The target is a putative transcriptional regulator from Eubacteriales.

Target sequence: MANGKVIITLDEYRLKRGISKYKLIKNCNLSPAQLNSYCNNKVARIDLPVLARICDYLKCEISDILKYIPADE

Starting nanobody, numbered sequentially along the chain: QVQLQESGGGLVQAGGSLRLSCAASGRLSSLDNIGWFRQAPGKEREFVATVLIPIDTTVYADFVKGRFTLSRDNAKNMVYLQMNSLKPEDTAVYYCGAESDDGDPSPGDPLNYWGQGTQVTVSS

In silico complex, binder last:
């Protein structure tokens, strides 16, 4: 009876776009630790302003960096 | 710091296969990611495949469409790219690339460590 899960796909998305973690840290005002926690899916929460800064910089939609994985039924 | 060395490139007919190898000078477990990019003449370097080490997840570019398989041997610090069903448009220099938080990348580079590249040429 597990719910599905939401994962952050930022790391794969920026790599496909050729964008370094350094550029994300610098242009989105992130710390290395903060970025790594998102890339490694080690967060249960994400601040909406942070999400907005990332999407603005990458010129992307939220759905490019967040995905819902349904539970198997 | 890590040094990367590619091997396995060459000339192959369309529909053929090649296996690229990348030797890392240090433990793969200490990297954020390691994988492959490619660059054709006059084009920008483009992503092919990588493994995201901390979450043990392999990511492929859309153009791969199941033709390439990335694998690794942690004991030997090796990463492999098995390329099947090769097409002339796969012709490029293939670079092993890795990211770690112990160095800044060059401006415009997505990763901070690169090998010298290995040429893959696919003839019609």
């Amino acid at each position: 009876m597990a719910n599905g899960k939401v994962i952050i796909t930022l790391d794969e998305y920026r790599l496909k776009r050729g964008i370094s973690k350094y550029k994300l840290i610098k242009n989105c005002n992130l710390s290395p630790a903060q970025l790594n926690s998102y890339c490694n899916n080690k967060v249960a929460r994400i601040d909406l302003p942070v999400l907005a800064r990332i999407c603005d910089y990458l010129k992307c939609e939220i759905s490019d960096i967040l995905k819902y994985i349904p539970a198997d039924e | 710091q890590v040094q990367l060395q590619e091997s396995g490139g060459g000339l192959v007919q369309a529909g053929g296969s090649l296996r690229l190898s990348c030797a890392a000078s240090g433990r793969l477990s200490s990297l954020d990611n390691i994988g492959w990019f490619r660059q054709a003449p006059g084009k920008e370097r483009e992503f092919v495949a990588t493994v995201l080490i901390p979450i043990d997840t392999t990511v492929y570019a859309d153009f791969v469409k199941g033709r390439f398989t990335l694998s690794r041997d942690n004991a030997k610090n090796m990463v492999y790219l098995q390329m099947n069903s090769l097409k002339p448009e796969d012709t490029a220099v293939y670079y092993c690339g890795a990211e770690s938080d112990d160095g800044d990348p060059s401006p415009g580079d997505p990763l901070n460590y690169w090998g010298q590249g290995t040429q893959v040429t696919v003839s019609s």

Every structure here is computed, and each verdict on binding comes from scoring a predicted interface, with nothing measured.

Problem: The binder's Leu52, in CDR2, rests against target Asp11. What happens with glutamate in place of Leu52?

Solution: The edit is predicted to be severely damaging, and no reliable binding pose emerges. The likely cause is repulsion from the acidic target residues Asp11 and Glu12. The starting design remains the baseline.

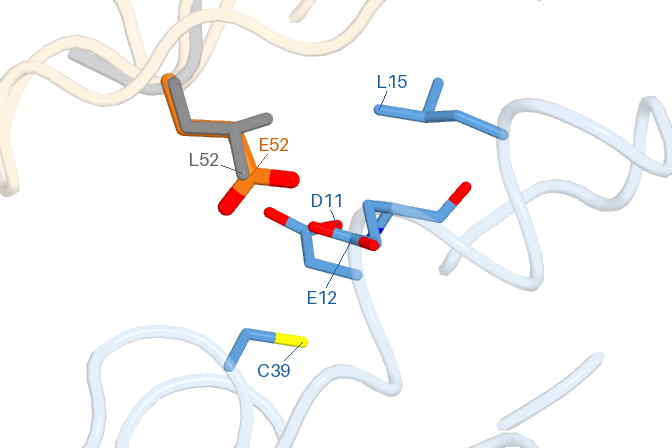
Glutamate in place of Leu52, overlaid on the earlier pose near target Asp11, Glu12 and Leu15, with the old side chain gray, the new orange and target residues blue. The close-ups each come from a single predicted structure, whose polar contacts are dashed; the discussion ignores those that don't recur across predictions.

Problem: This round puts arginine in place of Leu52, valine in place of Pro54 and glutamate in place of CDR3's Leu111. The old residues meet target Asp11, Asn40 and, faintly, Leu15, respectively. How does the trio fare?

Solution: It is superior by the score and becomes the baseline. Arg52 forms a salt bridge with target Asp11 and lies against Leu15, Glu111 hydrogen-bonds to target Ser20 and leans on Tyr22, and Val54 has no lasting contact. The new polar pairings plausibly help, but the pose also shifts, and no single edit can take the credit.

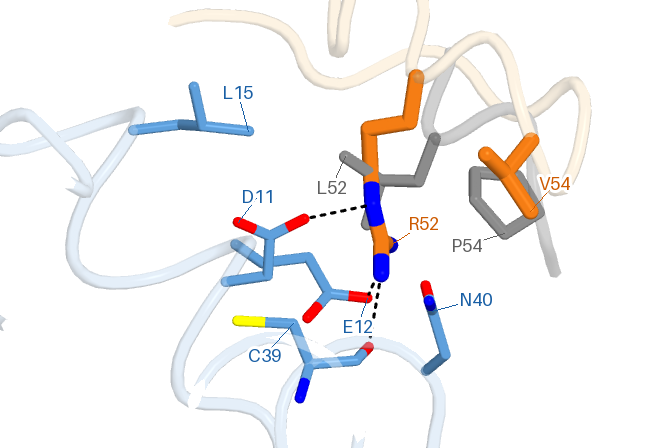
Arginine in place of Leu52 and valine in place of Pro54, with target Asp11, Leu15 and Asn40.

Problem: The binder's Asn33, in CDR1, only grazes target Arg14 and Leu15. What does phenylalanine in place of Asn33 do?

Solution: The design is far inferior by the score and lacks a dependable pose. The ring may be too bulky for this spot.

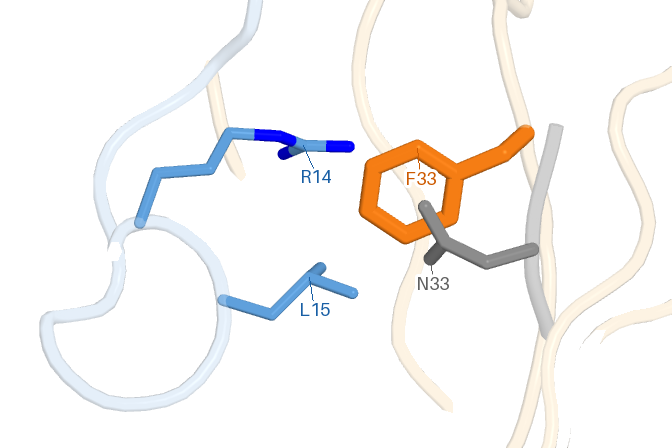
Phenylalanine in place of Asn33, near target Arg14 and Leu15.

Problem: What about the smaller valine in place of Asn33, beside the same target residues?

Solution: This too is predicted to be severely damaging, with no trustworthy pose, so bulk alone is an unlikely explanation. Asparagine's polar amide may support the loop's shape, though its sparse target contacts cannot settle that.

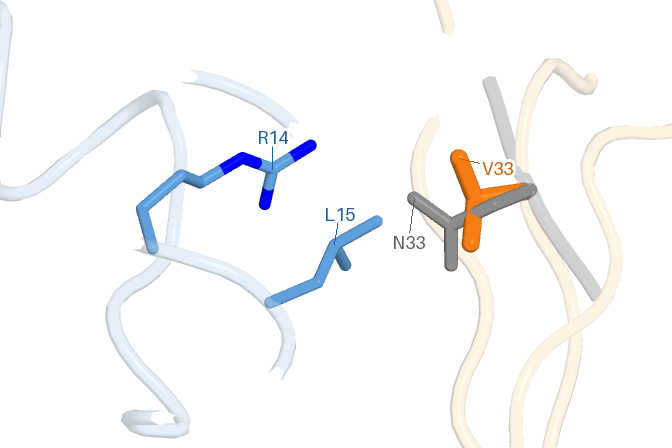
Valine in place of Asn33, near target Arg14 and Leu15.

Problem: Take threonine in place of Ile55, aspartate in place of Gly103 and isoleucine in place of Glu111. Ile55 brushes target Asn40, Gly103 brushes target Lys21, Tyr22 and Ile25, and Glu111 engages target Ser20 and Tyr22. What follows?

Solution: By the score the result is far inferior, and its placement is uncertain. Isoleucine cannot keep the hydrogen bond to target Ser20, which may contribute, but the three effects are inseparable.

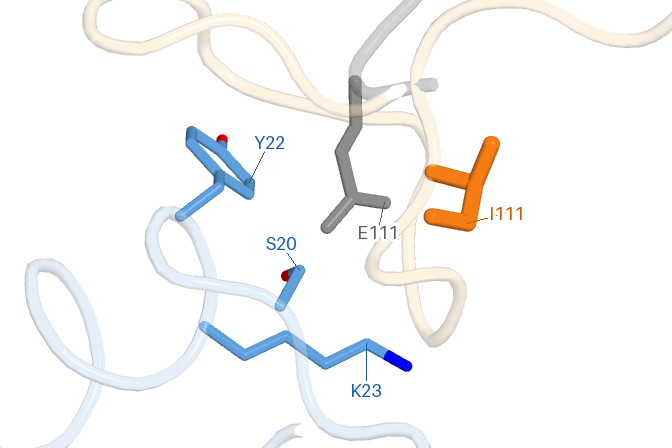
Isoleucine in place of Glu111, overlaid on the earlier pose near target Ser20, Tyr22 and Lys23.

Problem: The binder's Arg52 pairs with target Asp11 and touches Leu15. How does lysine in place of Arg52 compare?

Solution: Lysine is predicted to be tolerated, scoring about the same, and the baseline keeps arginine. Both contacts survive, although the new charge sits near the target's positive Arg14 and Lys21. A long, positively charged side chain appears to be what matters.

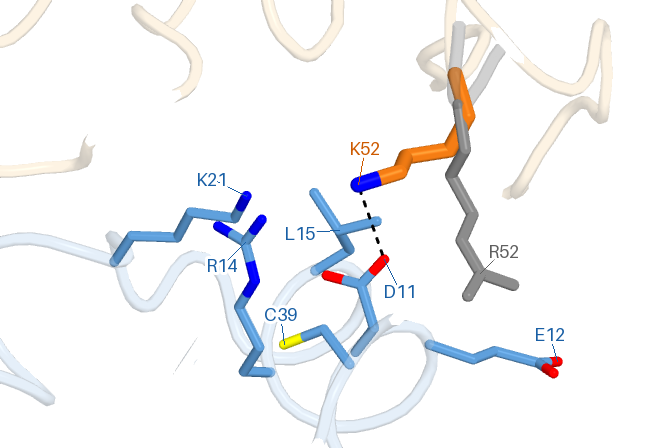
Lysine in place of Arg52, with target Asp11, Arg14, Leu15 and Lys21.

Problem: Consider threonine in place of Asp32, methionine in place of Asn33 and tyrosine in place of Asp102. Asp32 forms salt bridges with target Arg14 and Lys21. Asn33 skims target Arg14 and Leu15, and Asp102 skims target Ile25, Pro32 and Asn36. What is the effect?

Solution: Heavy damage is predicted, and no convincing pose is found. Losing two salt bridges could explain it, as could replacing Asn33, which has already proved sensitive.

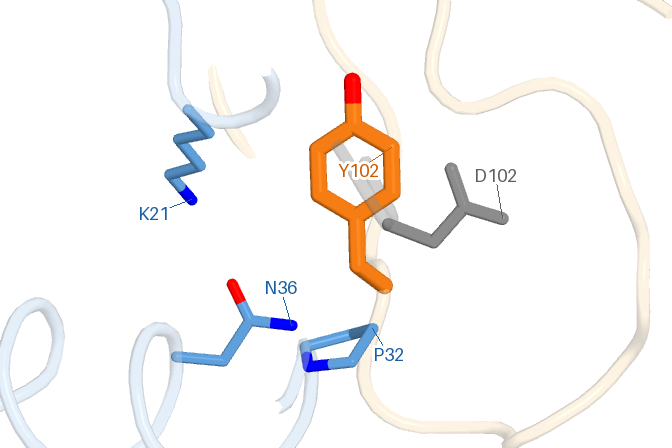
Tyrosine in place of Asp102, near target Lys21, Pro32 and Asn36.

Problem: Now come leucine in place of Arg52, leucine in place of Gly103 and isoleucine in place of Glu111. Arg52 pairs with target Asp11, Gly103 hardly meets target Lys21, Tyr22 and Ile25, and Glu111 bonds to target Ser20. How does this exchange score?

Solution: It is inferior by the score, so the baseline stands. Leu52 touches target Asp11 and Leu15, Leu103 settles against target Lys21, Ile25 and Pro32, and Ile111 keeps only target Tyr22. The added packing apparently fails to repay the lost salt bridge and hydrogen bond.

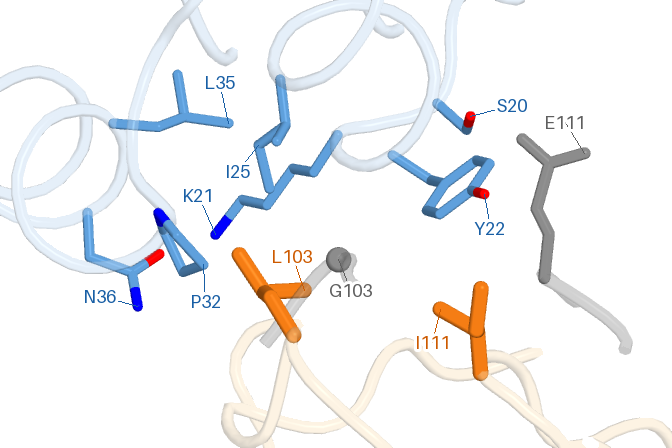
Leucine in place of Gly103 and isoleucine in place of Glu111, with target Ser20, Lys21, Tyr22, Ile25 and Pro32.

Problem: The binder's Asn112, in CDR3, scarcely reaches target Ser20. What does tyrosine in place of Asn112 do?

Solution: Tyrosine is predicted to be advantageous and joins the baseline. It lies against target Ser20, while the binder's Val59 gains contact with target Leu15. The larger side chain may help the two surfaces fit more closely.

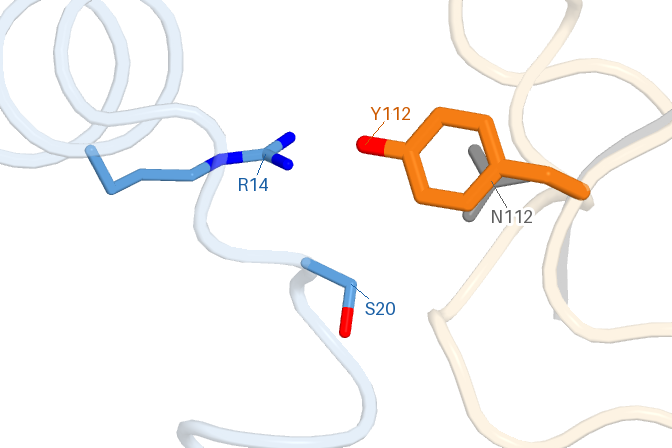
Tyrosine in place of Asn112, with target Arg14 and Ser20.

Problem: This round has histidine in place of Arg52, histidine in place of Asp102 and tyrosine in place of Glu111. In the current baseline, Arg52 pairs with target Asp11, touches Leu15 and bonds to the Cys39 backbone. Asp102 grazes target Lys21, Ile25, Pro32 and Asn36, and Glu111 meets target Ser20, Tyr22 and, through a salt bridge, Lys23. What results?

Solution: The combination is far inferior by the score. His52 has only a hydrogen bond to target Asp11, His102 just reaches target Pro32, and Tyr111 rests on target Tyr22. Both salt bridges vanish, probably accounting for part of the drop.

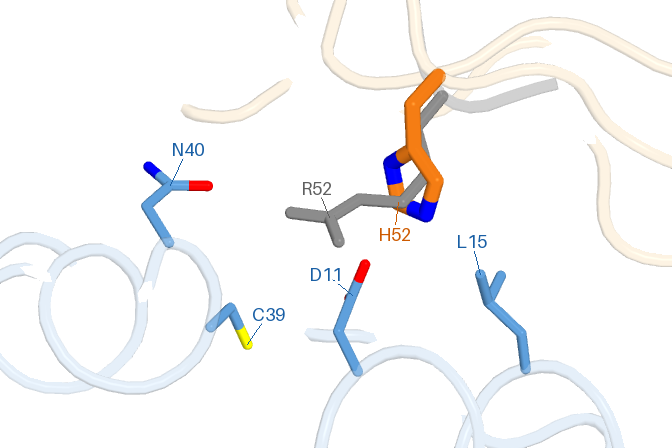
Histidine in place of Arg52, with target Asp11, Leu15 and Cys39.

Problem: What happens with leucine in place of Arg52 as the only edit, beside target Asp11, Leu15 and Cys39?

Solution: Severe damage is predicted. Leucine still touches target Asp11 and Leu15 but loses the salt bridge and the backbone hydrogen bond, and fresh contacts elsewhere with target Asn36 and Asn40 do not compensate. Together with the glutamate and lysine results, this points to a need for positive charge.

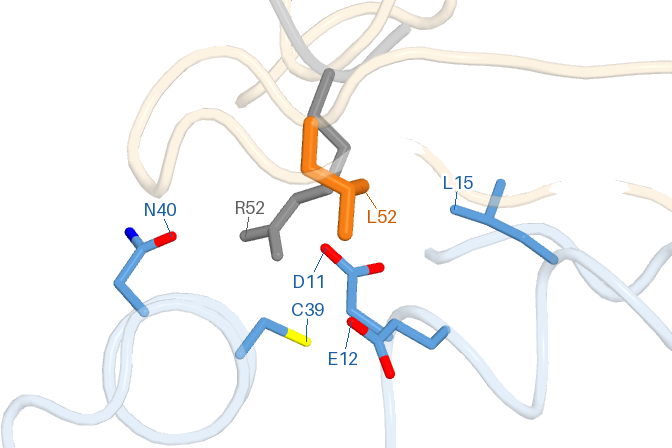
Leucine in place of Arg52, with target Asp11, Glu12, Leu15 and Cys39.

Problem: The binder's Asp102, in CDR3, makes only glancing contact with target Lys21, Ile25, Pro32 and Asn36. How does valine in place of Asp102 fare?

Solution: Valine is superior by the score and enters the baseline. It nestles against target Lys21, Ile25 and Pro32, and the binder's Arg52 gains contact with target Glu12. Isoleucine, proline and the hydrocarbon stem of lysine offer a nonpolar patch, which probably suits valine better than a carboxylate.

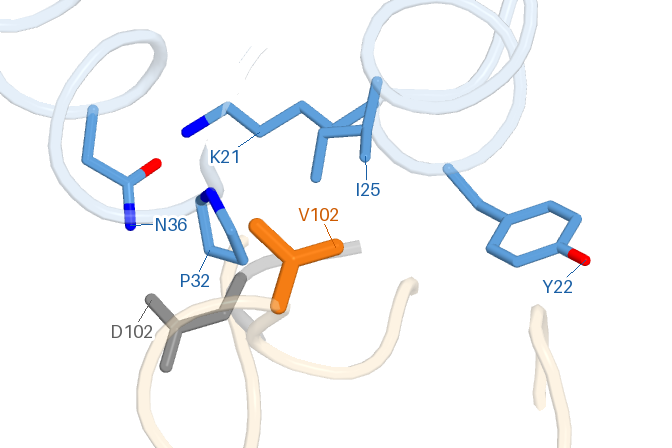
Valine in place of Asp102, with target Lys21, Ile25 and Pro32.

Problem: Next door, Gly103 now lightly brushes target Pro32 and Asn36. What comes of arginine in place of Gly103?

Solution: The score is essentially unchanged, and glycine stays. Arginine lies along target Asn36 but forms no salt bridge, which may be why it adds little.

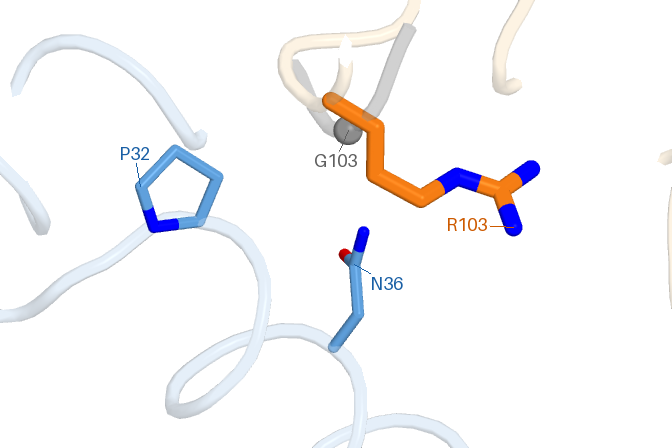
Arginine in place of Gly103, with target Pro32 and Asn36.

Problem: Try threonine in place of Glu99, aspartate in place of Val102 and threonine in place of Glu111. Glu99 pairs with target Arg14 and bonds to the Lys21 backbone, Val102 covers the nonpolar patch, and Glu111 bonds to target Ser20. What does CDR3 make of this?

Solution: The set is predicted to be highly damaging and yields no credible pose. Aspartate undoes the gain at binder position 102, and the shorter, neutral threonines probably cannot replace the glutamates' interactions. Each edit's share is unknown.

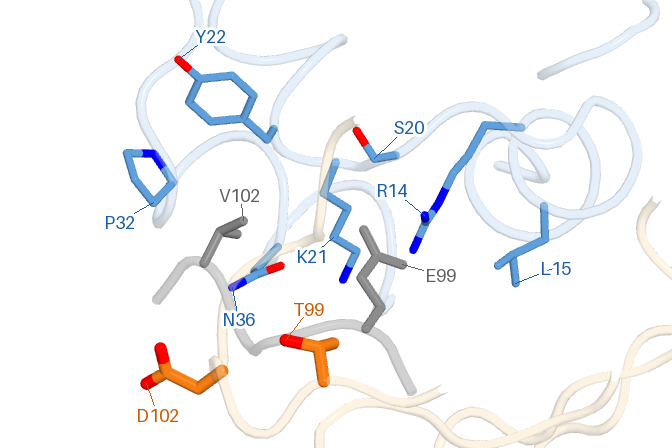
Aspartate in place of Val102 and threonine in place of Glu99, overlaid on the earlier pose near target Arg14, Lys21 and Pro32.

Problem: Suppose leucine stands in place of Asp32, glutamate in place of Val102 and aspartate in place of Tyr112. Asp32 bridges target Arg14 and Lys21, Val102 sits on the nonpolar patch, and Tyr112 now only skims target Arg14 and Ser20. What is the verdict?

Solution: Far inferior by the score, this design has no reliable placement. It removes an acid from between two positive target residues and puts one on a nonpolar surface, and either could be costly.

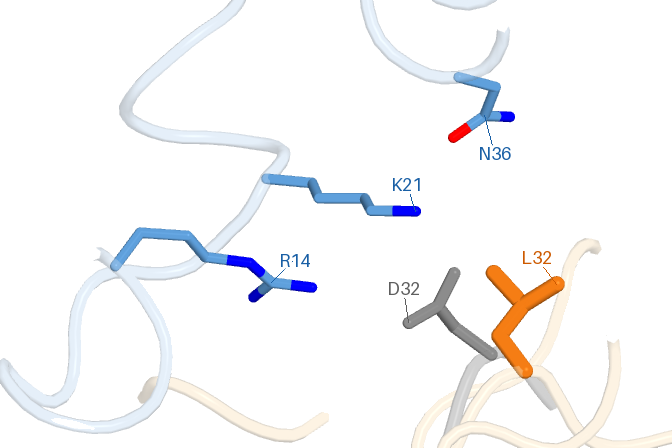
Leucine in place of Asp32, overlaid on the earlier pose near target Arg14 and Lys21.

Problem: What about valine in place of Gly103, at the fringe of target Pro32 and Asn36?

Solution: The edit is predicted to be tolerated, with no clear gain, and is not kept. Valine touches target Pro32, but the binder's Val102 already does, so the extra contact may be worth little.

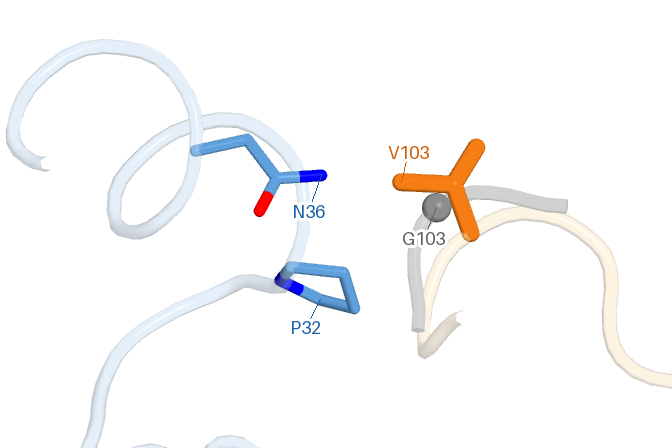
Valine in place of Gly103, with target Pro32 and Asn36.

Problem: Here arginine goes in place of Thr50, leucine in place of Val54 and leucine in place of Glu111. Thr50 rests on target Leu15, Val54 hardly reaches target Asn40, and Glu111 engages target Ser20 and Tyr22. How does the design respond?

Solution: The prediction is severe damage, without a dependable pose. Arginine may crowd target Leu15, and Leu111 cannot hydrogen-bond through its side chain, but neither explanation is tested separately.

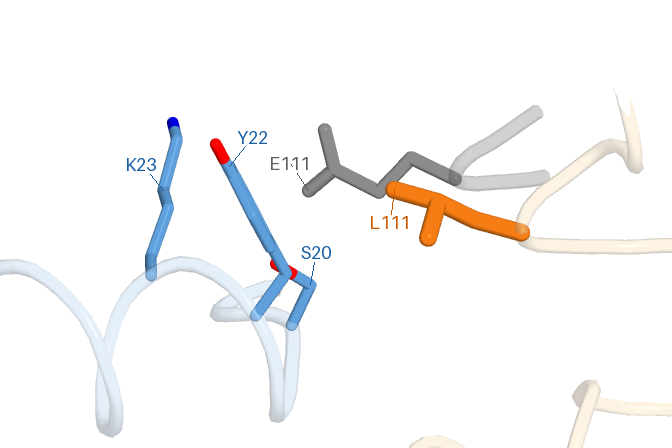
Leucine in place of Glu111, near target Ser20, Tyr22 and Lys23.

Problem: With Gly103 still only brushing target Pro32 and Asn36, what does glutamine in place of Gly103 do?

Solution: It scores about level with the baseline, which is retained. Glutamine touches target Pro32, Ala33 and Asn36 and hydrogen-bonds to Asn36. These contacts do not explain the flat result, though a bond at an exposed edge may merely replace one to water.

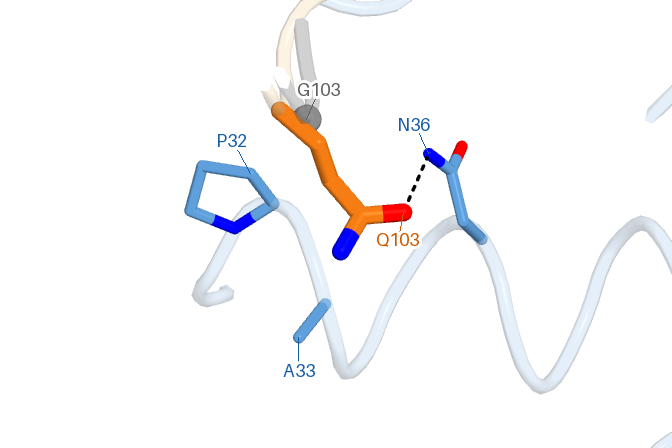
Glutamine in place of Gly103, with target Pro32, Ala33 and Asn36.

The best design carries Arg52, Val54, Val102, Glu111 and Tyr112. It is far superior to the start by the score, and its interface is predicted with confidence.

Final sequence: QVQLQESGGGLVQAGGSLRLSCAASGRLSSLDNIGWFRQAPGKEREFVATVRIVIDTTVYADFVKGRFTLSRDNAKNMVYLQMNSLKPEDTAVYYCGAESDVGDPSPGDPEYYWGQGTQVTVSS

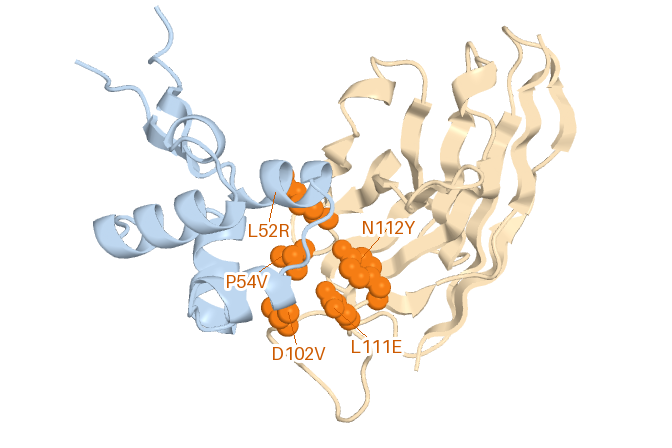
The whole final complex, with the target pale blue, the binder pale orange and side chains that differ from the start as orange spheres.

The predictions favor a binder that matches this target's charges and covers its nonpolar patches. The clearest preference is a long, positive side chain, arginine or lysine, at binder position 52, facing target Asp11 and Glu12. Valine is favored at 102, against target Lys21, Ile25 and Pro32, and tyrosine at 112, although its light final contacts do not fully explain the benefit.

The modelled interface also uses the binder's Asp32 and Glu99 against target Arg14 and Lys21, and its Glu111 against target Ser20 and Tyr22. These acids look worth keeping, though they are only ever replaced alongside other edits. The binder's Phe47, Thr50 and Val59 cover target Leu15, while its Asp62 pairs with target Lys16.

The predictions argue against glutamate or leucine at binder position 52, nonpolar replacements for Asn33 and a return to an acid at 102. Position 103 accepts arginine, valine or glutamine, but its added contacts bring no clear predicted gain.